The target was an Hpt domain-containing protein from Xanthomonas, possibly a single domain of it: MRGLFSSLFPSLLQRARPETSPQAPPAAGTAGAVAHAQPRIETGSTLHTLAGLDPVAAAALADAFAAEVQHSIASCTLGQAGTTRAQAMEQIHSLKNTISLTGSGELLNACDQLRNDVDGDEPGSALAQRYTATATAAGLLVKNYRRTLPNDDTAPHA

The starting binder was a 118-residue nanobody: QVQLVQSGGGLVQAGGSLRLSCAASVRIFSLYNMGWYRQAPGKQRELVADINIFGETYYADSGKGRFTISRDNAKNTVYLQMNRLKPEDTAVYYCHARNILRMREEAWGQGTQVTVSS

The predicted pose of the binder on its target:
Amino acid sequence: MRGLFSSLFPSLLQRARPETSPQAPPAAGTAGAVAHAQPRIETGSTLHTLAGLDPVAAAALADAFAAEVQHSIASCTLGQAGTTRAQAMEQIHSLKNTISLTGSGELLNACDQLRNDVDGDEPGSALAQRYTATATAAGLLVKNYRRTLPNDDTAPHA
Amino acid sequence: QVQLVQSGGGLVQAGGSLRLSCAASVRIFSLYNMGWYRQAPGKQRELVADINIFGETYYADSGKGRFTISRDNAKNTVYLQMNRLKPEDTAVYYCHARNILRMREEAWGQGTQVTVSS
Repeated sequence: MRGLFSSLFPSLLQRARPETSPQAPPAAGTAGAVAHAQPRIETGSTLHTLAGLDPVAAAALADAFAAEVQHSIASCTLGQAGTTRAQAMEQIHSLKNTISLTGSGELLNACDQLRNDVDGDEPGSALAQRYTATATAAGLLVKNYRRTLPNDDTAPHA
Repeated sequence: QVQLVQSGGGLVQAGGSLRLSCAASVRIFSLYNMGWYRQAPGKQRELVADINIFGETYYADSGKGRFTISRDNAKNTVYLQMNRLKPEDTAVYYCHARNILRMREEAWGQGTQVTVSS
């Protein structure tokens, strides 16, 4: 990673952990209310703050995020017989760590609800579907955000 | 190319305490999520605790309430304080690091034996 990123990023990490900053779901205009809560990259998040300081490094983070999300989906075992509670909790925790880079309260909440529901009556196949949906939504969110950041072939020298 | 050097294991009686240390040879330690895993004979390696770049901690049920993970970014070091040790905590303990910019690249320490006798 570039030297500018290295010298800026360590101090940012101490301040860049967002509290989950819940965007209230849009209350206006939508009967049913849950049709789509729109997760967003929070302005205080690690990804957003890095994008303001070193957009090339933010693009690298977004690319690493996308790769990790795909691995999380491919490696999910929540729906398999024989997956222990500890294994399920580890997977959900790892996904939450990844998603925390976005600061999205909606997606972090989904991870917390998944974790709480491991001990409930929901079948593992349904938990796996929710895990995959949460990860997919996070991937799409970051992929869309990535398009606002430099590409290798269009990366102007900043 | 990340090298993790562990120390602090050994033999201890049940009810005792140990502190494991793991020093990382990296340029920017604050970019790494750090963790501790363990593997008992005949069992799969399992997560014990981790601490992310924000300092947020996670504990597996096996050590929750007894184990404390911490990091010192100035010393490039992560620690696992293990209190009220039980014979079932006997295992090889492994330090783990993952760079958040290359999350599929991970590094492991050499392993430290912890033996808890009754």

Residues are numbered sequentially along each chain, not by an antibody scheme. All structures and effects on binding were computed, and none has been tested experimentally.

The site was largely helical. In the nanobody's CDR1, I28 and L31 lay against target S6 and F5. In CDR2, D50 and N52 hydrogen-bonded to target H93 and N97, with I53, F54 and Y58 making contacts nearby. CDR3 reached target M1, L61, A64, E68 and H71, while framework residues L47 and D61 met target E90 and R85. Each round compared one binder mutation with the reference, the best design up to that point.

Round 1 tested D50S in CDR2, where the aspartate had hydrogen-bonded to target H93 and rested against it. The variant was a far poorer predicted binder. No reliable pose emerged, but serine, shorter and uncharged, may have been unable to engage the histidine as the carboxylate had.

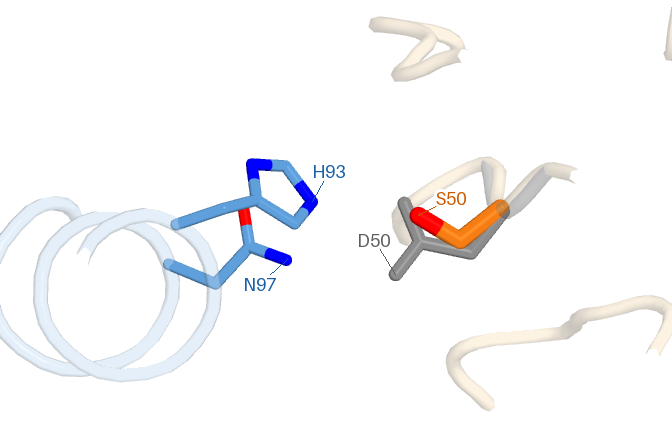
D50S overlaid on the reference pose near target H93 and N97, with the old side chain in gray, the new one in orange and target residues in blue. Each close-up shows one of several predicted models, with close polar atoms joined by dashes; some don't hold up in repeat predictions, and the text doesn't count them.

In round 2, I53M replaced a CDR2 isoleucine that contacted target L13. This was expected to reduce affinity sharply. The methionine lay against target T46 in a shifted pose, and the hydrogen bonds from binder N52 to target N97 and binder R104 to target H71 disappeared. The branched isoleucine may have seated the loop better than a long, flexible chain could.

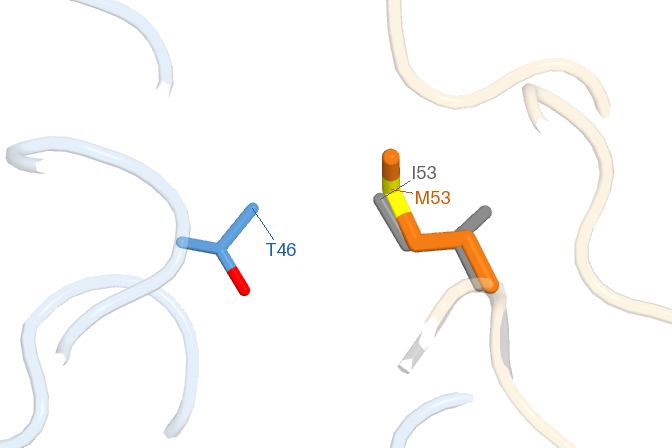
I53M near target T46, with the reference binder overlaid on the new pose.

Round 3 introduced R104H in CDR3. The arginine had formed a salt bridge with target E68 and both hydrogen-bonded to and leaned on target H71. The variant was predicted to bind much more weakly. Its placement was uncertain, so the loss of arginine's reach and positive charge was only a possible explanation.

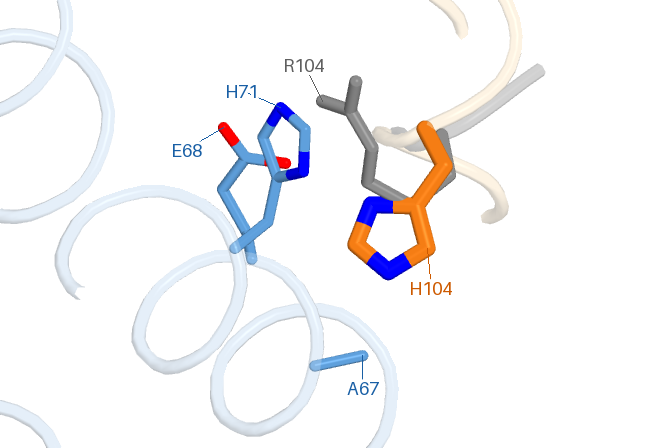
R104H with target A67, E68 and H71.

E56Y, in round 4, changed a CDR2 glutamate that only grazed target R17. The mutation was predicted to be highly damaging, and it left no dependable pose. Despite the light contact, the acid may have supplied a useful attraction to the arginine that tyrosine could not.

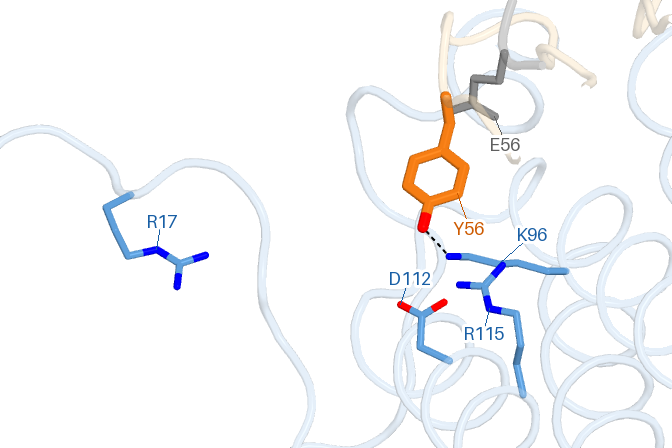
E56Y with target R17, K96, D112 and R115.

Round 5 returned to the aspartate bonded to target H93, with D50V. Predicted binding was far weaker, and again the nanobody could not be placed with confidence. Valine cannot hydrogen-bond through its side chain, and since serine had also fared badly, the position probably needed the carboxylate itself.

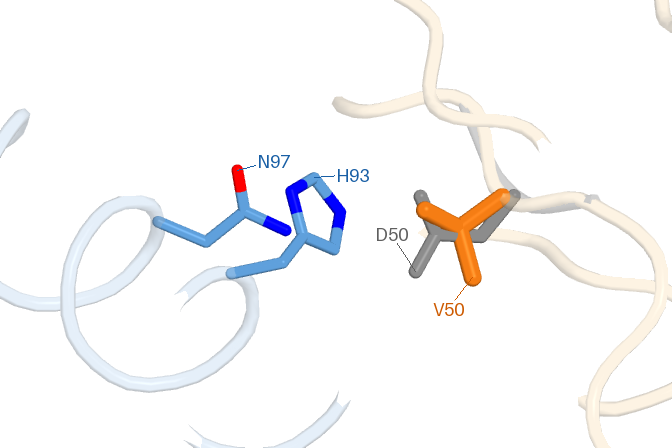
D50V overlaid on the reference pose near target H93 and N97.

Round 6 made L101F in CDR3, where the leucine had touched target M1 and L61. The variant was a much better predicted binder and became the reference. The phenylalanine settled against target F5, L50, A60 and L61. Its broad ring probably filled this hydrophobic patch more completely, burying surface that leucine had left uncovered.

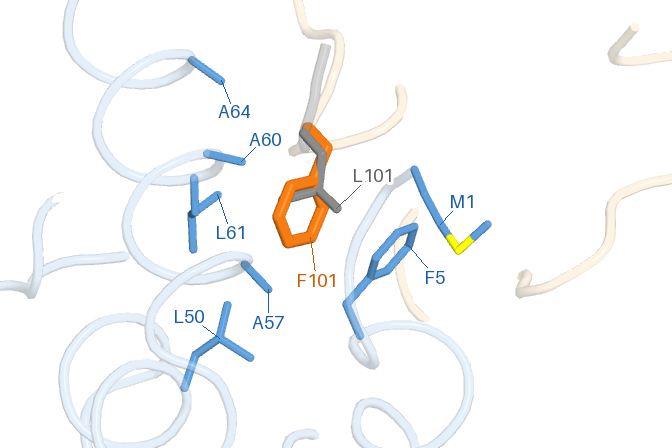
L101F with target M1, F5, L50, A57, A60, L61 and A64.

With L101F carried forward, round 7 tested M103P at a CDR3 methionine lying across target A64 and E68. This was expected to reduce affinity. Proline kept the contact with E68 but not A64. Binder F101 also lost touch with target L50, although binder F54 gained target P18. The short, rigid residue may have covered less of the helix and disturbed the nearby phenylalanine.

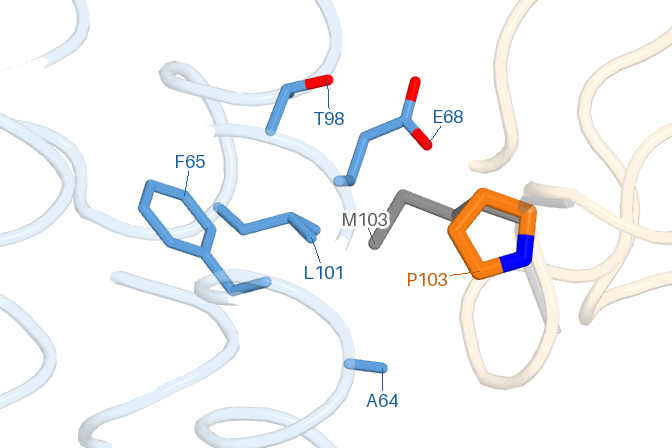
M103P with target A64, F65, E68, T98 and L101.

Round 8 examined R104S. In the current reference, the arginine's main contact was against the side of target H71. The variant was predicted to bind far more weakly. Serine merely brushed target E68 and no longer met H71, suggesting that it offered too little surface to this helix.

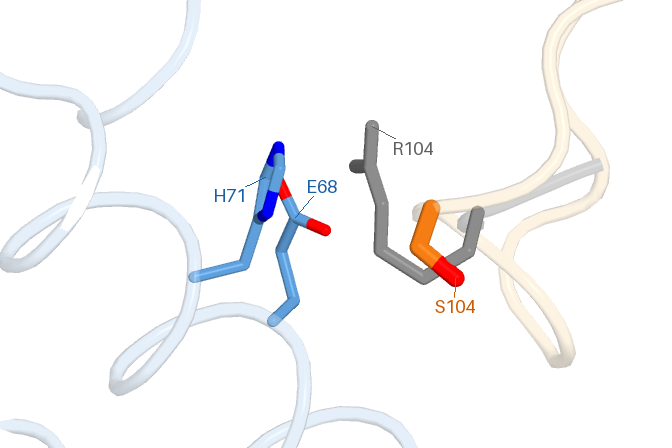
R104S with target E68 and H71.

In round 9, E56S replaced the glutamate at the fringe of target R17 and S100. A large drop in affinity was predicted. The pose shifted, leaving serine in faint contact with target G44. Binder Q44 gained target M89 and binder F54 gained target T49 and L50, but binder L47 parted from target E90, and the hydrogen bonds from binder D50 and N52 to target H93 and N97 were lost. Together with E56Y, this suggested that the negative charge helped to orient CDR2.

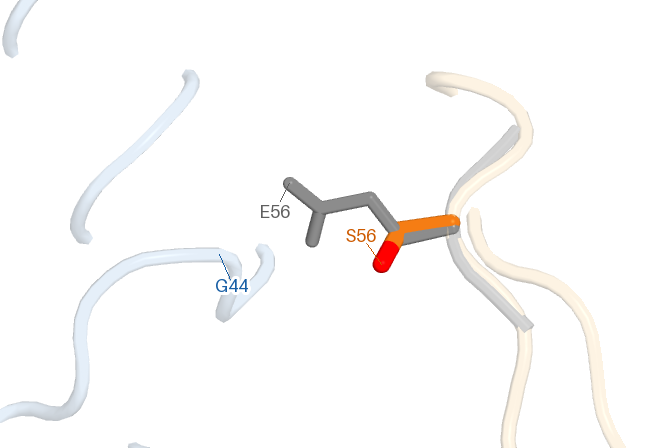
E56S near target G44, with the reference binder overlaid on the new pose.

Round 10 applied F101T to the ring that sat against target F5, L50, A60 and L61. The result was a much poorer predicted binder. Threonine only skimmed target A60, L61 and A64, and a new contact between binder S30 and target P10 did not compensate. The order of phenylalanine, leucine and threonine was consistent with a patch that rewarded hydrophobic bulk.

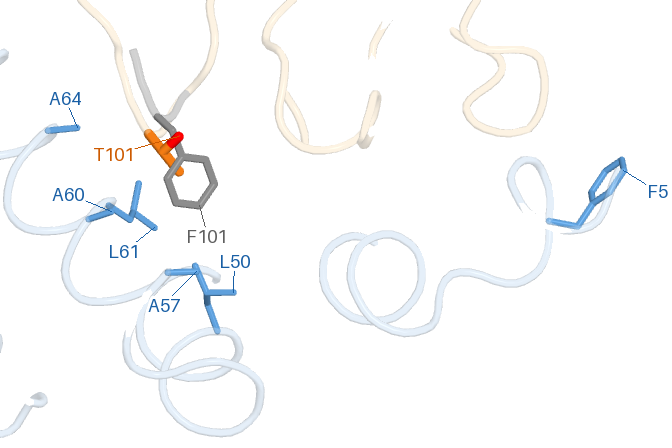
F101T with target F5, L50, A57, A60, L61 and A64.

Y58R, in round 11, changed a CDR2 tyrosine resting on target H93 and R115. It was predicted to be severely damaging. The nanobody adopted a different pose, in which the arginine had no persistent target contact. Loss of the aromatic surface, repulsion from target R115, or both could have been responsible.

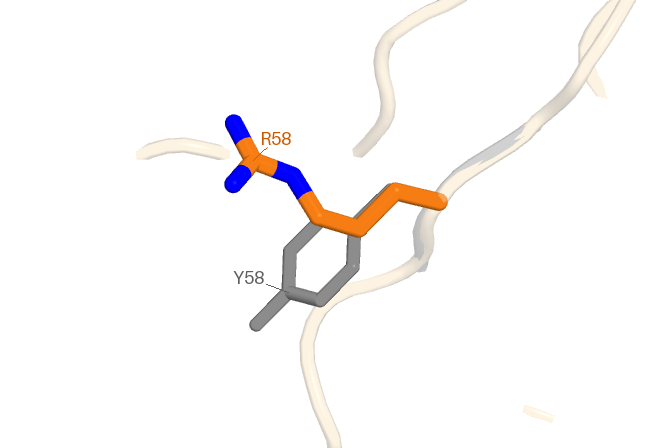
Y58R, with the reference binder overlaid on the new pose and no target residue close enough to be drawn.

Round 12 tested R104K, exchanging the arginine beside target H71 for another basic residue. The variant was expected to bind much more weakly. Lysine lay against target A67 instead of H71, so a positive charge alone appeared insufficient.

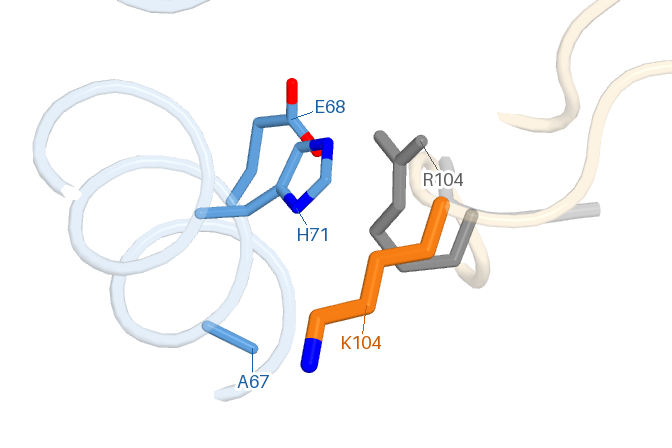
R104K with target A67, E68 and H71.

In round 13, R104Y put an aromatic ring in place of the same H71-contacting arginine. This was expected to reduce affinity greatly. Yet tyrosine touched target A67 and H71 and made a backbone hydrogen bond with target E68, while binder F54 gained target P18. These contacts did not explain the decline.

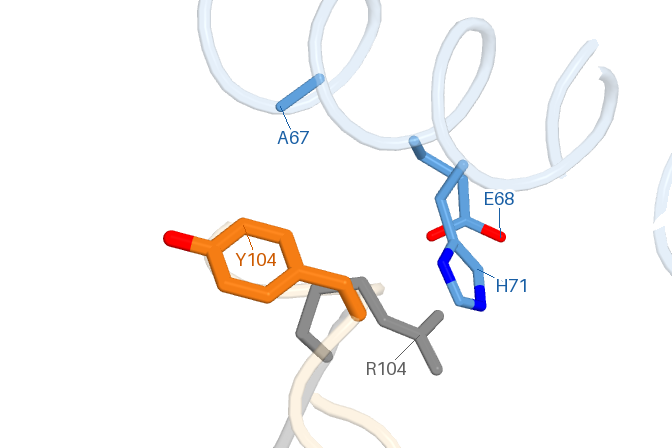
R104Y with target A67, E68 and H71.

Round 14 introduced F54Y in CDR2, where the phenylalanine lay against target R17 and S100. The variant was predicted to bind more tightly and became the reference, now carrying both L101F and F54Y. Tyrosine retained the contact with S100 and hydrogen-bonded to target T46. The added hydroxyl probably suited this polar edge of the site, gaining a partner while preserving the ring.

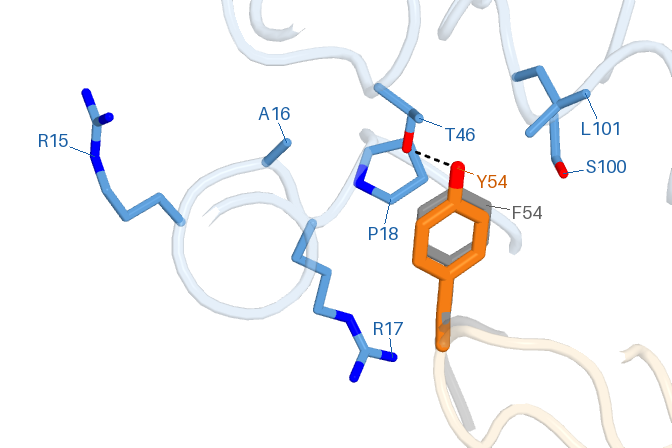
F54Y with target R15, A16, R17, P18, T46, S100 and L101.

Round 15 made M103H at the methionine, which now covered target A64, F65 and E68. Predicted affinity fell steeply. Histidine lay against target A67, E68 and H71 and formed hydrogen bonds with E68, including its backbone, but left A64 and F65. As with proline, the loss of nonpolar cover around A64 was a likely cause, and the new polar bonds apparently did not offset it.

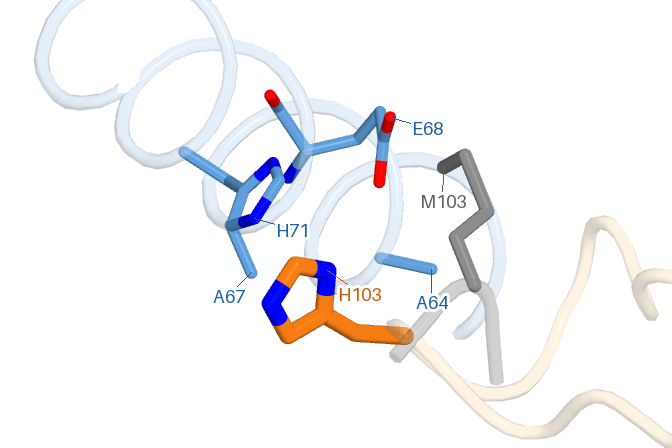
M103H with target A64, A67, E68 and H71, with the reference binder overlaid on the new pose.

Round 16 tested R104T, with the arginine now both hydrogen-bonded to target H71 and resting on it. The mutation was predicted to be tolerated, leaving binding about the same, and the reference was retained. Threonine fitted against target A67, E68 and H71. Its compact, branched shape may have suited the helix surface, although contacts alone did not explain why it fared so differently from tyrosine. It was also the only substitution at this position tested with F54Y present.

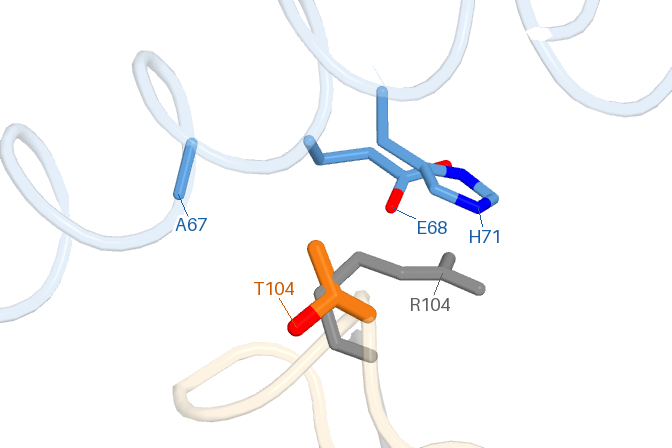
R104T with target A67, E68 and H71.

The best design overall carried L101F and F54Y. It was a far better predicted binder than the starting nanobody, and its interface was modeled with confidence: QVQLVQSGGGLVQAGGSLRLSCAASVRIFSLYNMGWYRQAPGKQRELVADINIYGETYYADSGKGRFTISRDNAKNTVYLQMNRLKPEDTAVYYCHARNIFRMREEAWGQGTQVTVSS

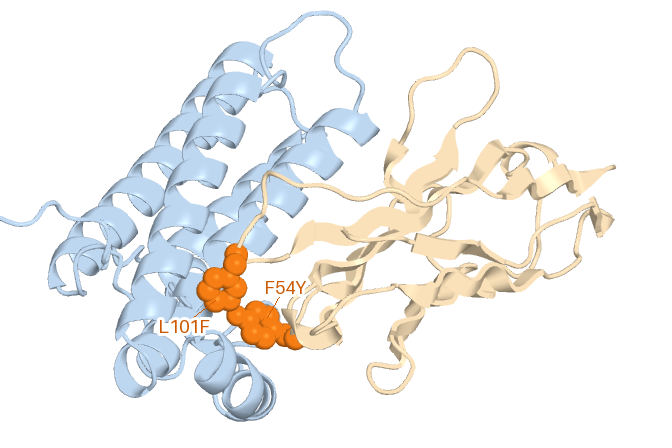
The final complex, with the target in pale blue, the binder in pale orange and the side chains that differ from the start as orange spheres.

Overall, the predictions favored a binder that combined hydrophobic packing from CDR3 with polar pairing from CDR2. The target patch of F5, L50, A60 and L61 was best served by a large aromatic residue at binder position 101. A flexible, nonpolar methionine at 103 suited target A64 and F65, whereas proline and histidine did not. At 104, arginine against target H71 was preferred to histidine, serine, lysine and tyrosine, although threonine was comparable in the best design.

In CDR2, the models favored aspartate at 50 for hydrogen bonds to target H93 and N97, isoleucine over methionine at 53, and tyrosine at 54 to reach target T46. They also favored glutamate at 56, which formed a salt bridge with target R17 in the final complex, and tyrosine rather than arginine at 58 against target H93. Salt bridges from binder D61 to target R85 and binder R98 to target E68 were present at the start and the end, but were not probed. The predictions argued against removing either CDR2 acid, putting a small polar residue on the hydrophobic patch, or trading nonpolar cover at 103 for extra hydrogen bonds.